User: The target is a winged helix family transcriptional regulator from Lachnospiraceae.

Target sequence: MGKMLVISFKDDNDEKVFHEVVNLLEQYEFQDMKEIKYQPVLTFDNFVVDPQELSVKKDGRLLDFNYREFSLLYLLASHKGMVFKYDYLYEILWGDHYIQETNSNITSLVSGVRTMIEKDTKHPRYILTVRGIGYRFNASYSEST

Starting antibody Fv, numbered sequentially along each chain: VH: QVQLQESGPGLVKPSETLSLTCTVSGFSNRGGIWHWVRQAPGKGLEWLGVINSLGAALYNTPFTSRLTISVDTSKNQFSLKLSSVTAADTAVYYCARIIFSALVHWGQGTLVTVSS VL: EIVLTQSPDFQSVTPKEKVTITCRASQSVSSYLHWYQQKPDQSPKLLIKHASTLQSGIPSRFSGSGSGTDFTLTINSLEAEDAATYYCQQSKSDLWTFGQGTKLEIK

Predicted structure:
Amino acid sequence: MGKMLVISFKDDNDEKVFHEVVNLLEQYEFQDMKEIKYQPVLTFDNFVVDPQELSVKKDGRLLDFNYREFSLLYLLASHKGMVFKYDYLYEILWGDHYIQETNSNITSLVSGVRTMIEKDTKHPRYILTVRGIGYRFNASYSEST
Amino acid sequence: QVQLQESGPGLVKPSETLSLTCTVSGFSNRGGIWHWVRQAPGKGLEWLGVINSLGAALYNTPFTSRLTISVDTSKNQFSLKLSSVTAADTAVYYCARIIFSALVHWGQGTLVTVSS
Amino acid sequence: EIVLTQSPDFQSVTPKEKVTITCRASQSVSSYLHWYQQKPDQSPKLLIKHASTLQSGIPSRFSGSGSGTDFTLTINSLEAEDAATYYCQQSKSDLWTFGQGTKLEIK
Repeated sequence: MGKMLVISFKDDNDEKVFHEVVNLLEQYEFQDMKEIKYQPVLTFDNFVVDPQELSVKKDGRLLDFNYREFSLLYLLASHKGMVFKYDYLYEILWGDHYIQETNSNITSLVSGVRTMIEKDTKHPRYILTVRGIGYRFNASYSEST
Repeated sequence: QVQLQESGPGLVKPSETLSLTCTVSGFSNRGGIWHWVRQAPGKGLEWLGVINSLGAALYNTPFTSRLTISVDTSKNQFSLKLSSVTAADTAVYYCARIIFSALVHWGQGTLVTVSS
Repeated sequence: EIVLTQSPDFQSVTPKEKVTITCRASQSVSSYLHWYQQKPDQSPKLLIKHASTLQSGIPSRFSGSGSGTDFTLTINSLEAEDAATYYCQQSKSDLWTFGQGTKLEIK
């Protein structure tokens, strides 16, 4: 009779622990060790971001996100506070080689997401610009009415 | 140079799950966007779905209840699972990579036959 | 869903002739329309991307034109190796679609 151990690591703070556990287990050459990408449903304020449904809901109402818009929000909101540079964002979200001329693709995508989640797109509180570098999700934001 | 290779069982029984793996060389999964396309014998190309390096997967409408696409970045692999297969799922299955919205890199394809 | 309808489904043509294949989209895809060639028992190969841009390594006898809903693939001075099935594909929508295909045979 075999045994199975299932441990889920829910956020980036656990990443070091995850790798230490994997390094320990590699010494024993387990037959069926698999790494499954953990994709939690994200909740912040009145938003629910579901990676299985590729859906974003505000107060239970479905917002009209497309695949790339969802991927941008999920990337940023799953790594709150982390600065994502233009080149990294482009390569992840378009799957293609970055050139400086593609910065407009990224700024347009961010603008589209901001119109759906920000109360005031001129003073965004969720997706923050890091001037000359890229974007990050606000680590401390909690939406009040 | 990016190369893609499909692998998996060539024969699957009806009602079981078809499982395929696409192994990628010459590219990191970090930035890629990967597609699955199939072609029934004598028929046209059918887009199945896409996954990005974040693990976000989007499926063609007829397959949303049966299809799972996943990524394993530690192995540079993308996987396809299609549940509850029938003879209509007999096809050559391709994995492919986009460059700027066009499918530039294709695997060689693998025939999967659904037969009892 | 954006439906792509190709015309003709099949054409038998003489070498050295000019061939045109059309692709009509059920709604505008702007310039996000791509053409593929597939020879028997081979994987598809990208010929034209974004309606009119020739993919590297593709002979200049291939060209593409159109925007919106009506697109054309042209083969000037057809050669025997061009016997294949040709597909259009749109990437405007998140849900990608292919045309039904156009098979060319050489007389």

Reply: All binding effects are estimated from computed structures, and none has been tested experimentally.

User: What does VH Ser101Asp do?

Reply: Predicted affinity rises sharply, and this mutant becomes the working design. Neither residue at this CDR-H3 position holds a steady target contact, so direct contacts do not explain the gain. The neighboring VH Phe100 leaves target Asp96 and forms backbone hydrogen bonds with target Arg68 and Trp94, while VH Asn52 gains packing against target Tyr67. The loop may be settling differently.

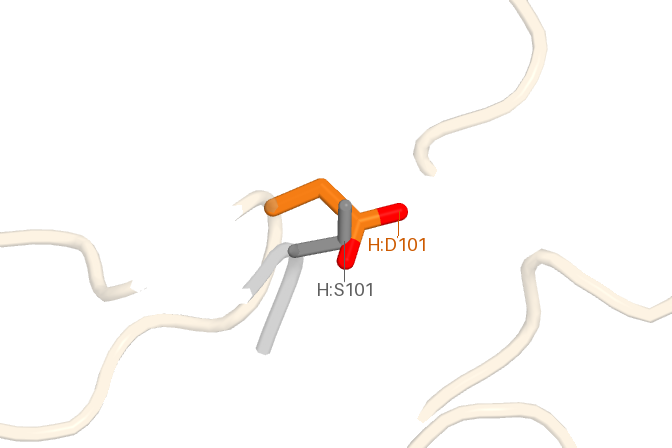
VH Ser101Asp, with the old side chain gray and the new one orange; target residues, blue in close-ups, are too distant to appear here. Dashes in these pictures mark polar contacts in a single prediction; only those that persist from model to model count as bonds in the text.

User: How about VH Ile99Val with VL Asp94Thr?

Reply: Predicted binding is greatly reduced. In the working design, VH Ile99 rests against target Asp96, while VL Asp94 touches target Asn66 and Tyr67 and hydrogen-bonds to the latter's backbone. The mutant cannot be placed reliably, so its contacts are unknown, and neither substitution can be singled out.

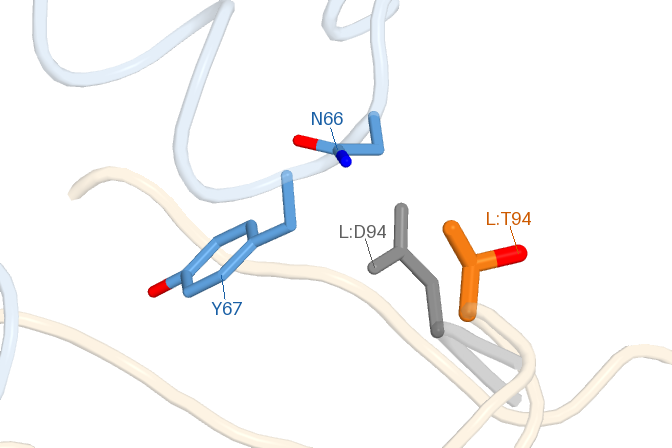
VL Asp94Thr, overlaid on the earlier pose beside target Asn66 and Tyr67.

User: And VH Ile98Glu with VH Phe100Ala?

Reply: Predicted binding is improved, and both are carried forward. VH Ile98 only grazes target Trp94 and Gly95, whereas glutamate forms a salt bridge with target Arg68, as VH Asp101 now does too. VH Ala100 keeps the backbone hydrogen bond to target Trp94 but packs against target Asp96 instead. Charge pairing plausibly helps, though the substitutions' separate contributions are unknown.

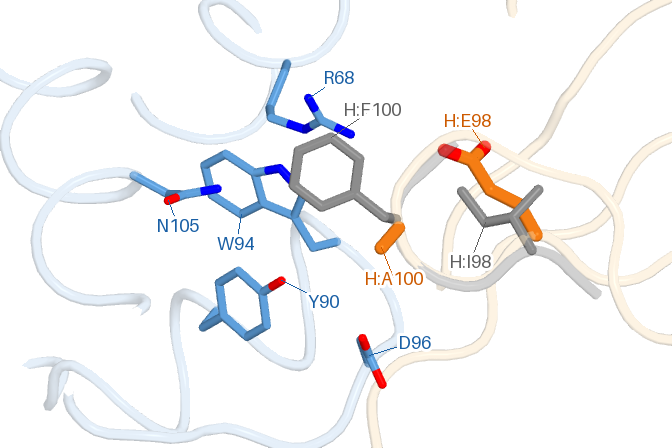
VH Ile98Glu and Phe100Ala near target Arg68, Trp94 and Asp96.

User: What about VH Gly55Trp with VL Asp94Ile?

Reply: Predicted affinity falls. The glycine skims target Lys37 and Gln39, while tryptophan lies against target Glu35, Ile36 and Lys37. VL Ile94 still touches target Asn66 and Tyr67 but loses the hydrogen bond, and VH Ala100 loses contact with target Asp96. These losses may outweigh the new packing, or the tryptophan itself may fit poorly.

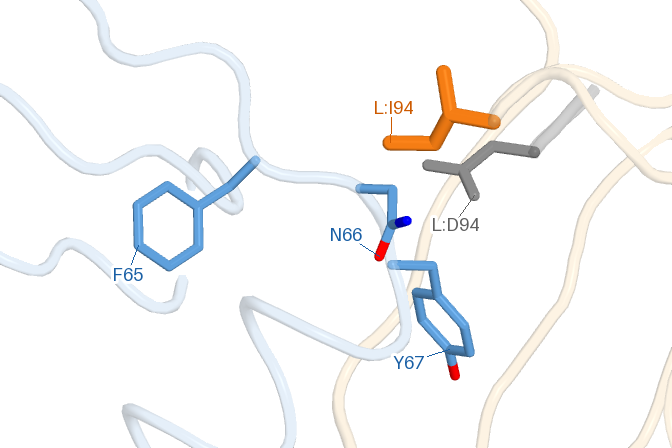
VL Asp94Ile beside target Phe65, Asn66 and Tyr67.

User: What happens with VH Val50Ile?

Reply: Predicted binding is essentially unchanged, so valine stays. Both side chains lean on target Tyr67, suggesting that the extra carbon fits but adds little.

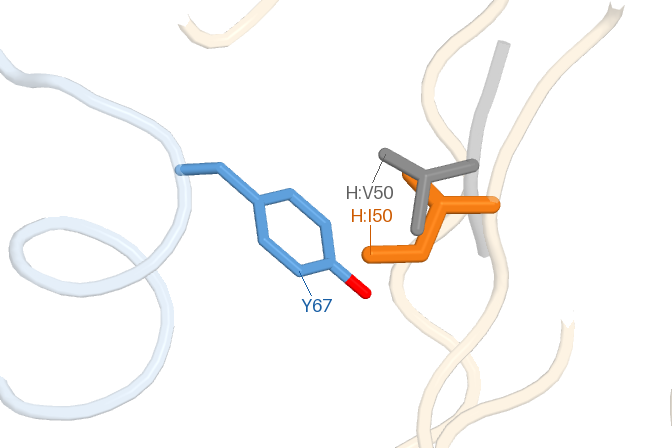
VH Val50Ile beside target Tyr67.

User: And VH Asn52His?

Reply: Predicted binding is reduced. This CDR-H2 asparagine hydrogen-bonds through its side chain to target Tyr67 and Ser71. Histidine loses those bonds, though it keeps the backbone bond and packing with Tyr67, touches target Leu93 and bonds to the backbone of target Ile92. Packing also disappears between VH Ile33 and target Gly95, and between VH Leu54 and target Ser71. The smaller amide seems better matched to this polar spot.

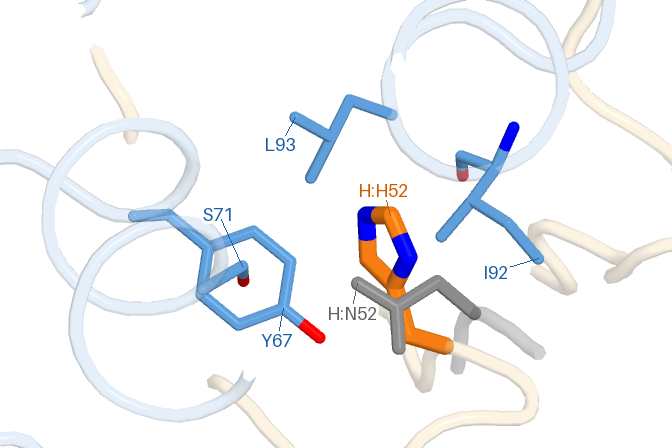
VH Asn52His among target Tyr67, Ser71, Ile92 and Leu93.

User: How does VH Arg30Ser with VH Asp101Ser fare?

Reply: Predicted affinity falls. VH Arg30, in CDR-H1, forms salt bridges with target Asp87 and Glu91 and lies along target Tyr88 and Ile92, a patch serine hardly reaches. At VH position 101, the salt bridge to target Arg68 becomes a hydrogen bond. Either loss could contribute.

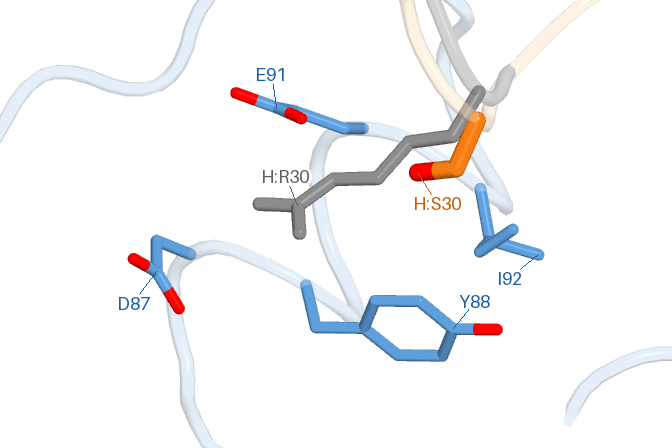
VH Arg30Ser near target Asp87, Tyr88, Glu91 and Ile92.

User: What does VH Leu58Gln do?

Reply: It reduces predicted binding. Leucine contacts target Leu54 and Tyr67, while glutamine keeps only Tyr67. A polar amide is probably a poorer partner for this hydrophobic surface.

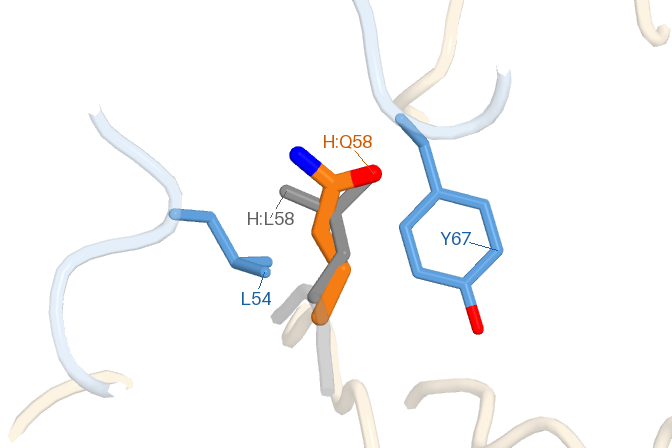
VH Leu58Gln beside target Leu54 and Tyr67.

User: And VH Leu54Phe?

Reply: Predicted affinity falls. Phenylalanine retains leucine's backbone hydrogen bond to target Gln39 and its packing with target Ser71, Leu75 and Ile92, and also reaches target Tyr74. However, VH Asn52 loses its packing against target Tyr67, so the larger ring may disturb the loop's fit.

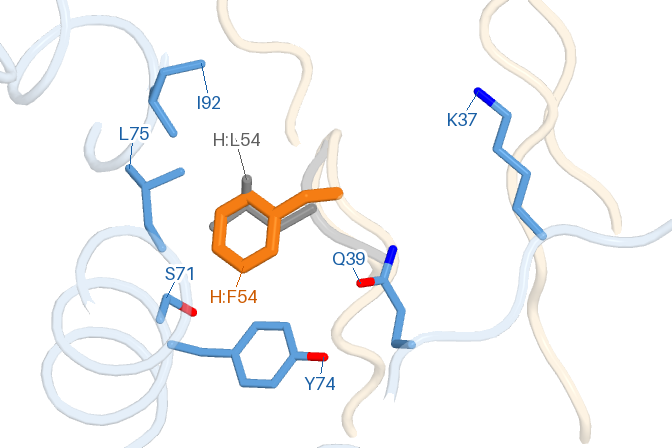
VH Leu54Phe among target Gln39, Ser71, Tyr74, Leu75 and Ile92.

User: What about VH Arg30Lys with VH Gly55Ser?

Reply: Predicted binding stays about the same, and neither is adopted. Lysine keeps the packing with target Tyr88 and Ile92 but lacks arginine's salt bridges. Serine, like glycine, only brushes target Lys37 and Gln39. Packing may therefore matter more than salt bridges at VH position 30, although the paired substitution leaves this uncertain.

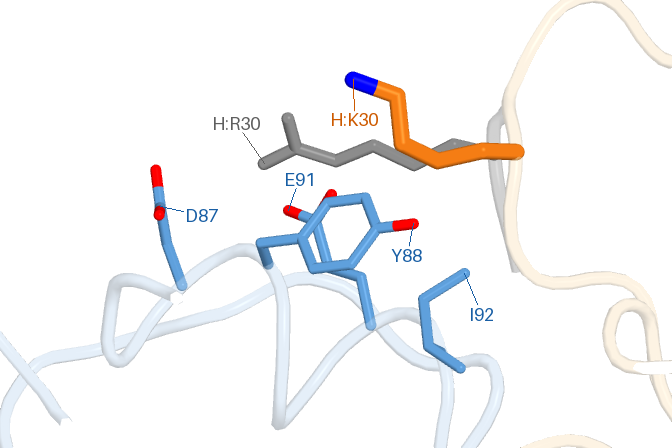
VH Arg30Lys near target Asp87, Tyr88, Glu91 and Ile92.

User: How does VH Ile51Thr fare?

Reply: Predicted binding is reduced. Both residues make only marginal contact with target Tyr67, so the interface offers no clear explanation. Isoleucine might help support CDR-H2 from within.

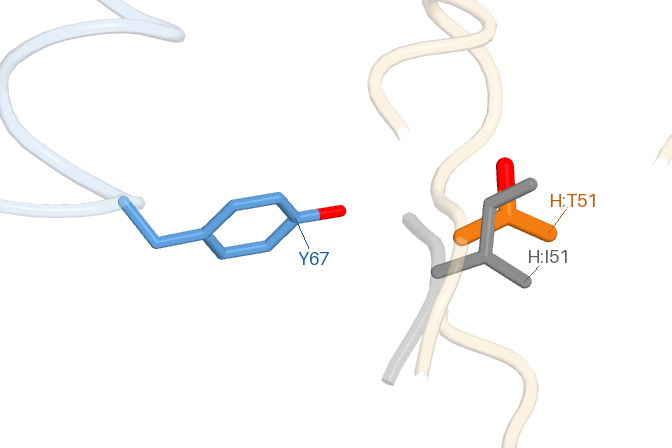
VH Ile51Thr near target Tyr67.

User: And VH Ile99Phe?

Reply: Predicted affinity falls steeply. Isoleucine sits against target Asp96, but the mutant has no dependable modeled pose. Since the earlier mutant containing valine here also fares badly, this position may need isoleucine's particular size and shape.

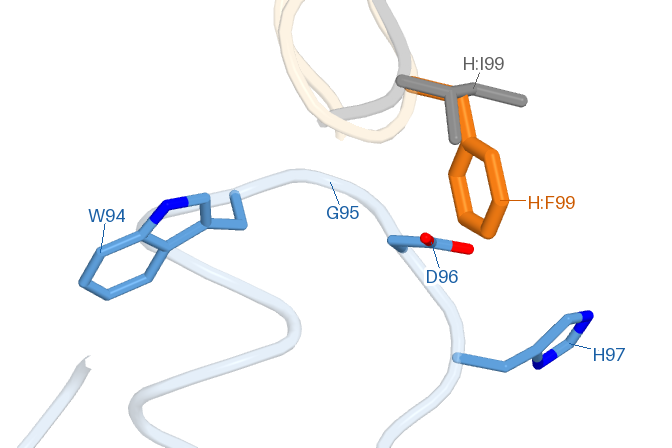
VH Ile99Phe, overlaid on the earlier pose near target Trp94, Gly95, Asp96 and His97.

User: What happens with VH Gly31Ser and VH Asp101Lys?

Reply: Predicted binding is much reduced, and the mutant's position on the target is uncertain. In the working design, VH Gly31 lightly touches target Glu91, Ile92 and Gly95, and VH Asp101 pairs with target Arg68. Lysine could turn that attraction into repulsion, but the added serine side chain may also interfere.

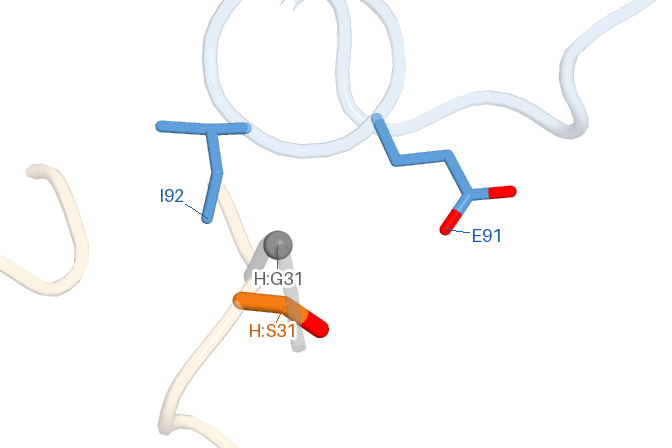
VH Gly31Ser, overlaid on the earlier pose beside target Glu91 and Ile92.

User: What about VH Ala56Leu?

Reply: Predicted affinity rises, and leucine joins the working design. Alanine packs only against target Tyr67. Leucine keeps the backbone hydrogen bond to that residue and extends its side chain to target Pro51, Leu54, Phe70, Ser71 and Tyr74. It appears to fill a largely hydrophobic pocket beyond alanine's reach.

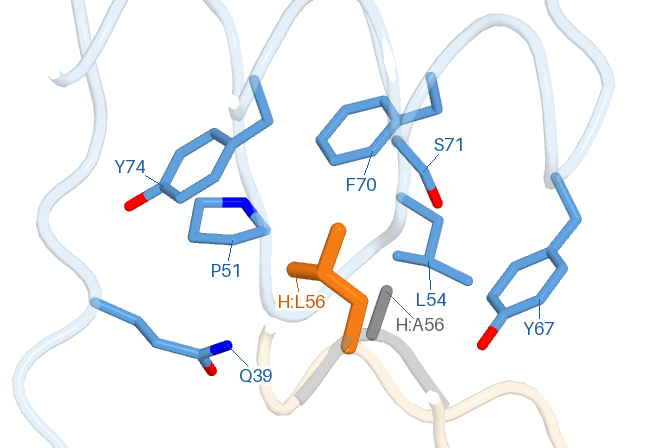
VH Ala56Leu among target Pro51, Leu54, Tyr67, Phe70, Ser71 and Tyr74.

User: And VH Leu56Trp?

Reply: Predicted affinity falls sharply. Tryptophan keeps most of leucine's contacts and adds packing and a hydrogen bond with target Gln39, but loses target Pro51. VH Gly55 also loses its backbone bond to target Gln39, and VH Leu54 its packing with target Ser71. The indole seems too bulky to fit without displacing its neighbors.

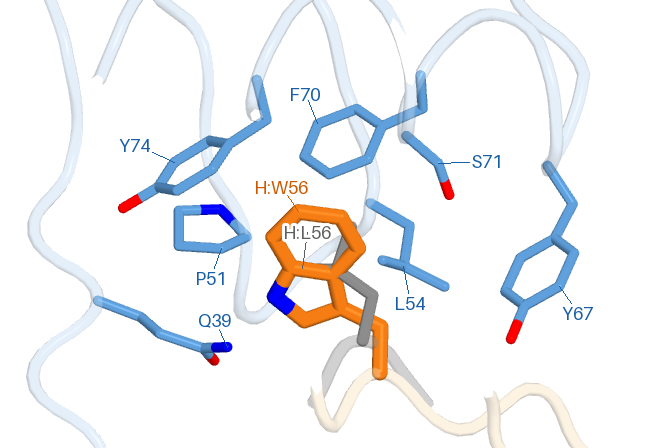
VH Leu56Trp among target Gln39, Pro51, Leu54, Phe70, Ser71 and Tyr74.

User: How about VH Leu54Gln with VH Leu58Ile?

Reply: This pair strongly reduces predicted binding, leaving no trustworthy pose. In the working design, VH Leu54 nestles against target Ser71, Leu75 and Ile92, and VH Leu58 against target Leu54 and Tyr67. Added polarity at the first site or altered branching at the second could spoil that packing.

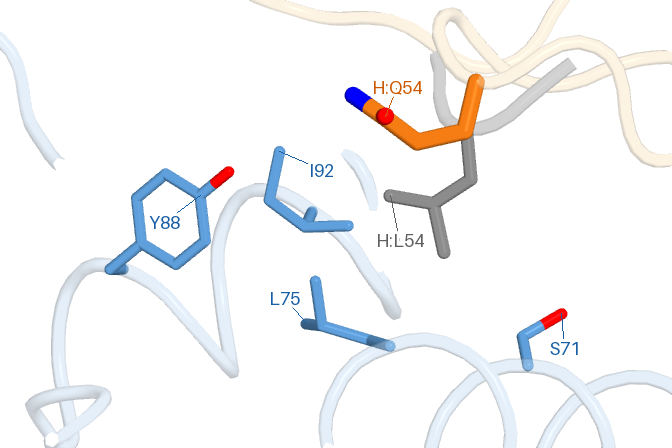
VH Leu54Gln, overlaid on the earlier pose near target Ser71, Leu75, Tyr88 and Ile92.

User: What does VH Arg97Leu do?

Reply: Predicted binding is about unchanged, and arginine stays. It hydrogen-bonds to the backbone of target Gly95, whereas leucine has no persistent target contact. That bond apparently brings little net benefit.

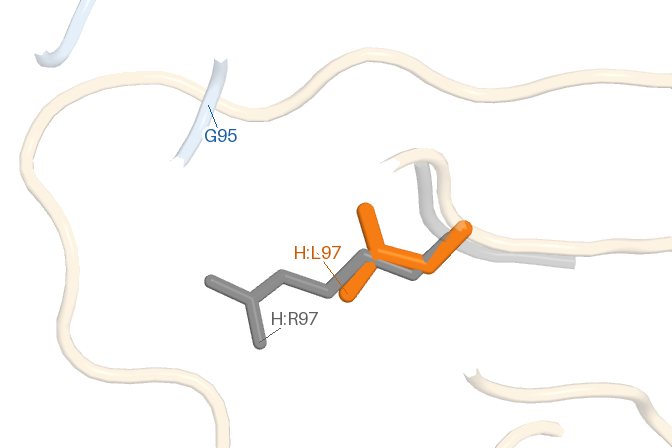
VH Arg97Leu near target Gly95.

User: Which design ranks highest, and what does this target want from a binder?

Reply: The best carries VH Ala56Leu, Ile98Glu, Phe100Ala and Ser101Asp. Its predicted binding is greatly improved over the start, and its interface is modeled with confidence.

Its sequence is: VH: QVQLQESGPGLVKPSETLSLTCTVSGFSNRGGIWHWVRQAPGKGLEWLGVINSLGLALYNTPFTSRLTISVDTSKNQFSLKLSSVTAADTAVYYCAREIADALVHWGQGTLVTVSS VL: EIVLTQSPDFQSVTPKEKVTITCRASQSVSSYLHWYQQKPDQSPKLLIKHASTLQSGIPSRFSGSGSGTDFTLTINSLEAEDAATYYCQQSKSDLWTFGQGTKLEIK

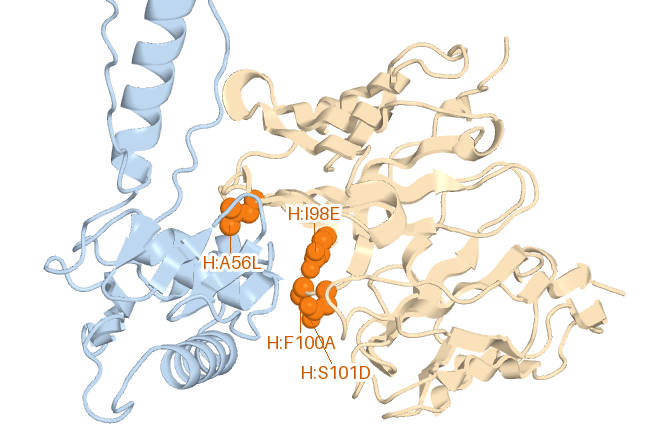
The final complex, with the target pale blue, the antibody pale orange and side chains that differ from the start as orange spheres.

The predictions favor medium-sized hydrophobic side chains in CDR-H2: leucines at VH 54, 56 and 58, covering the target helix from Tyr67 to Leu75 and nearby target Pro51, Leu54 and Ile92. Around target Tyr67, they favor compact hydrogen-bonding residues, VH Asn52 and probably VL Asp94.

In CDR-H3, the preferred combination places acidic residues at VH 98 and 101 against target Arg68, with VH Ile99 on target Asp96 and the backbone of VH Ala100 bonded to target Trp94. VH position 30 appears to suit a long side chain, arginine or lysine, that reaches target Tyr88 and Ile92.

The predictions argue against the aromatic replacements tried at VH 52, 54, 56 and 99, polar replacements at VH 51 and 58, and, less certainly, positive charge at VH 101. Extra contact seems to help only when the neighboring packing and hydrogen bonds survive.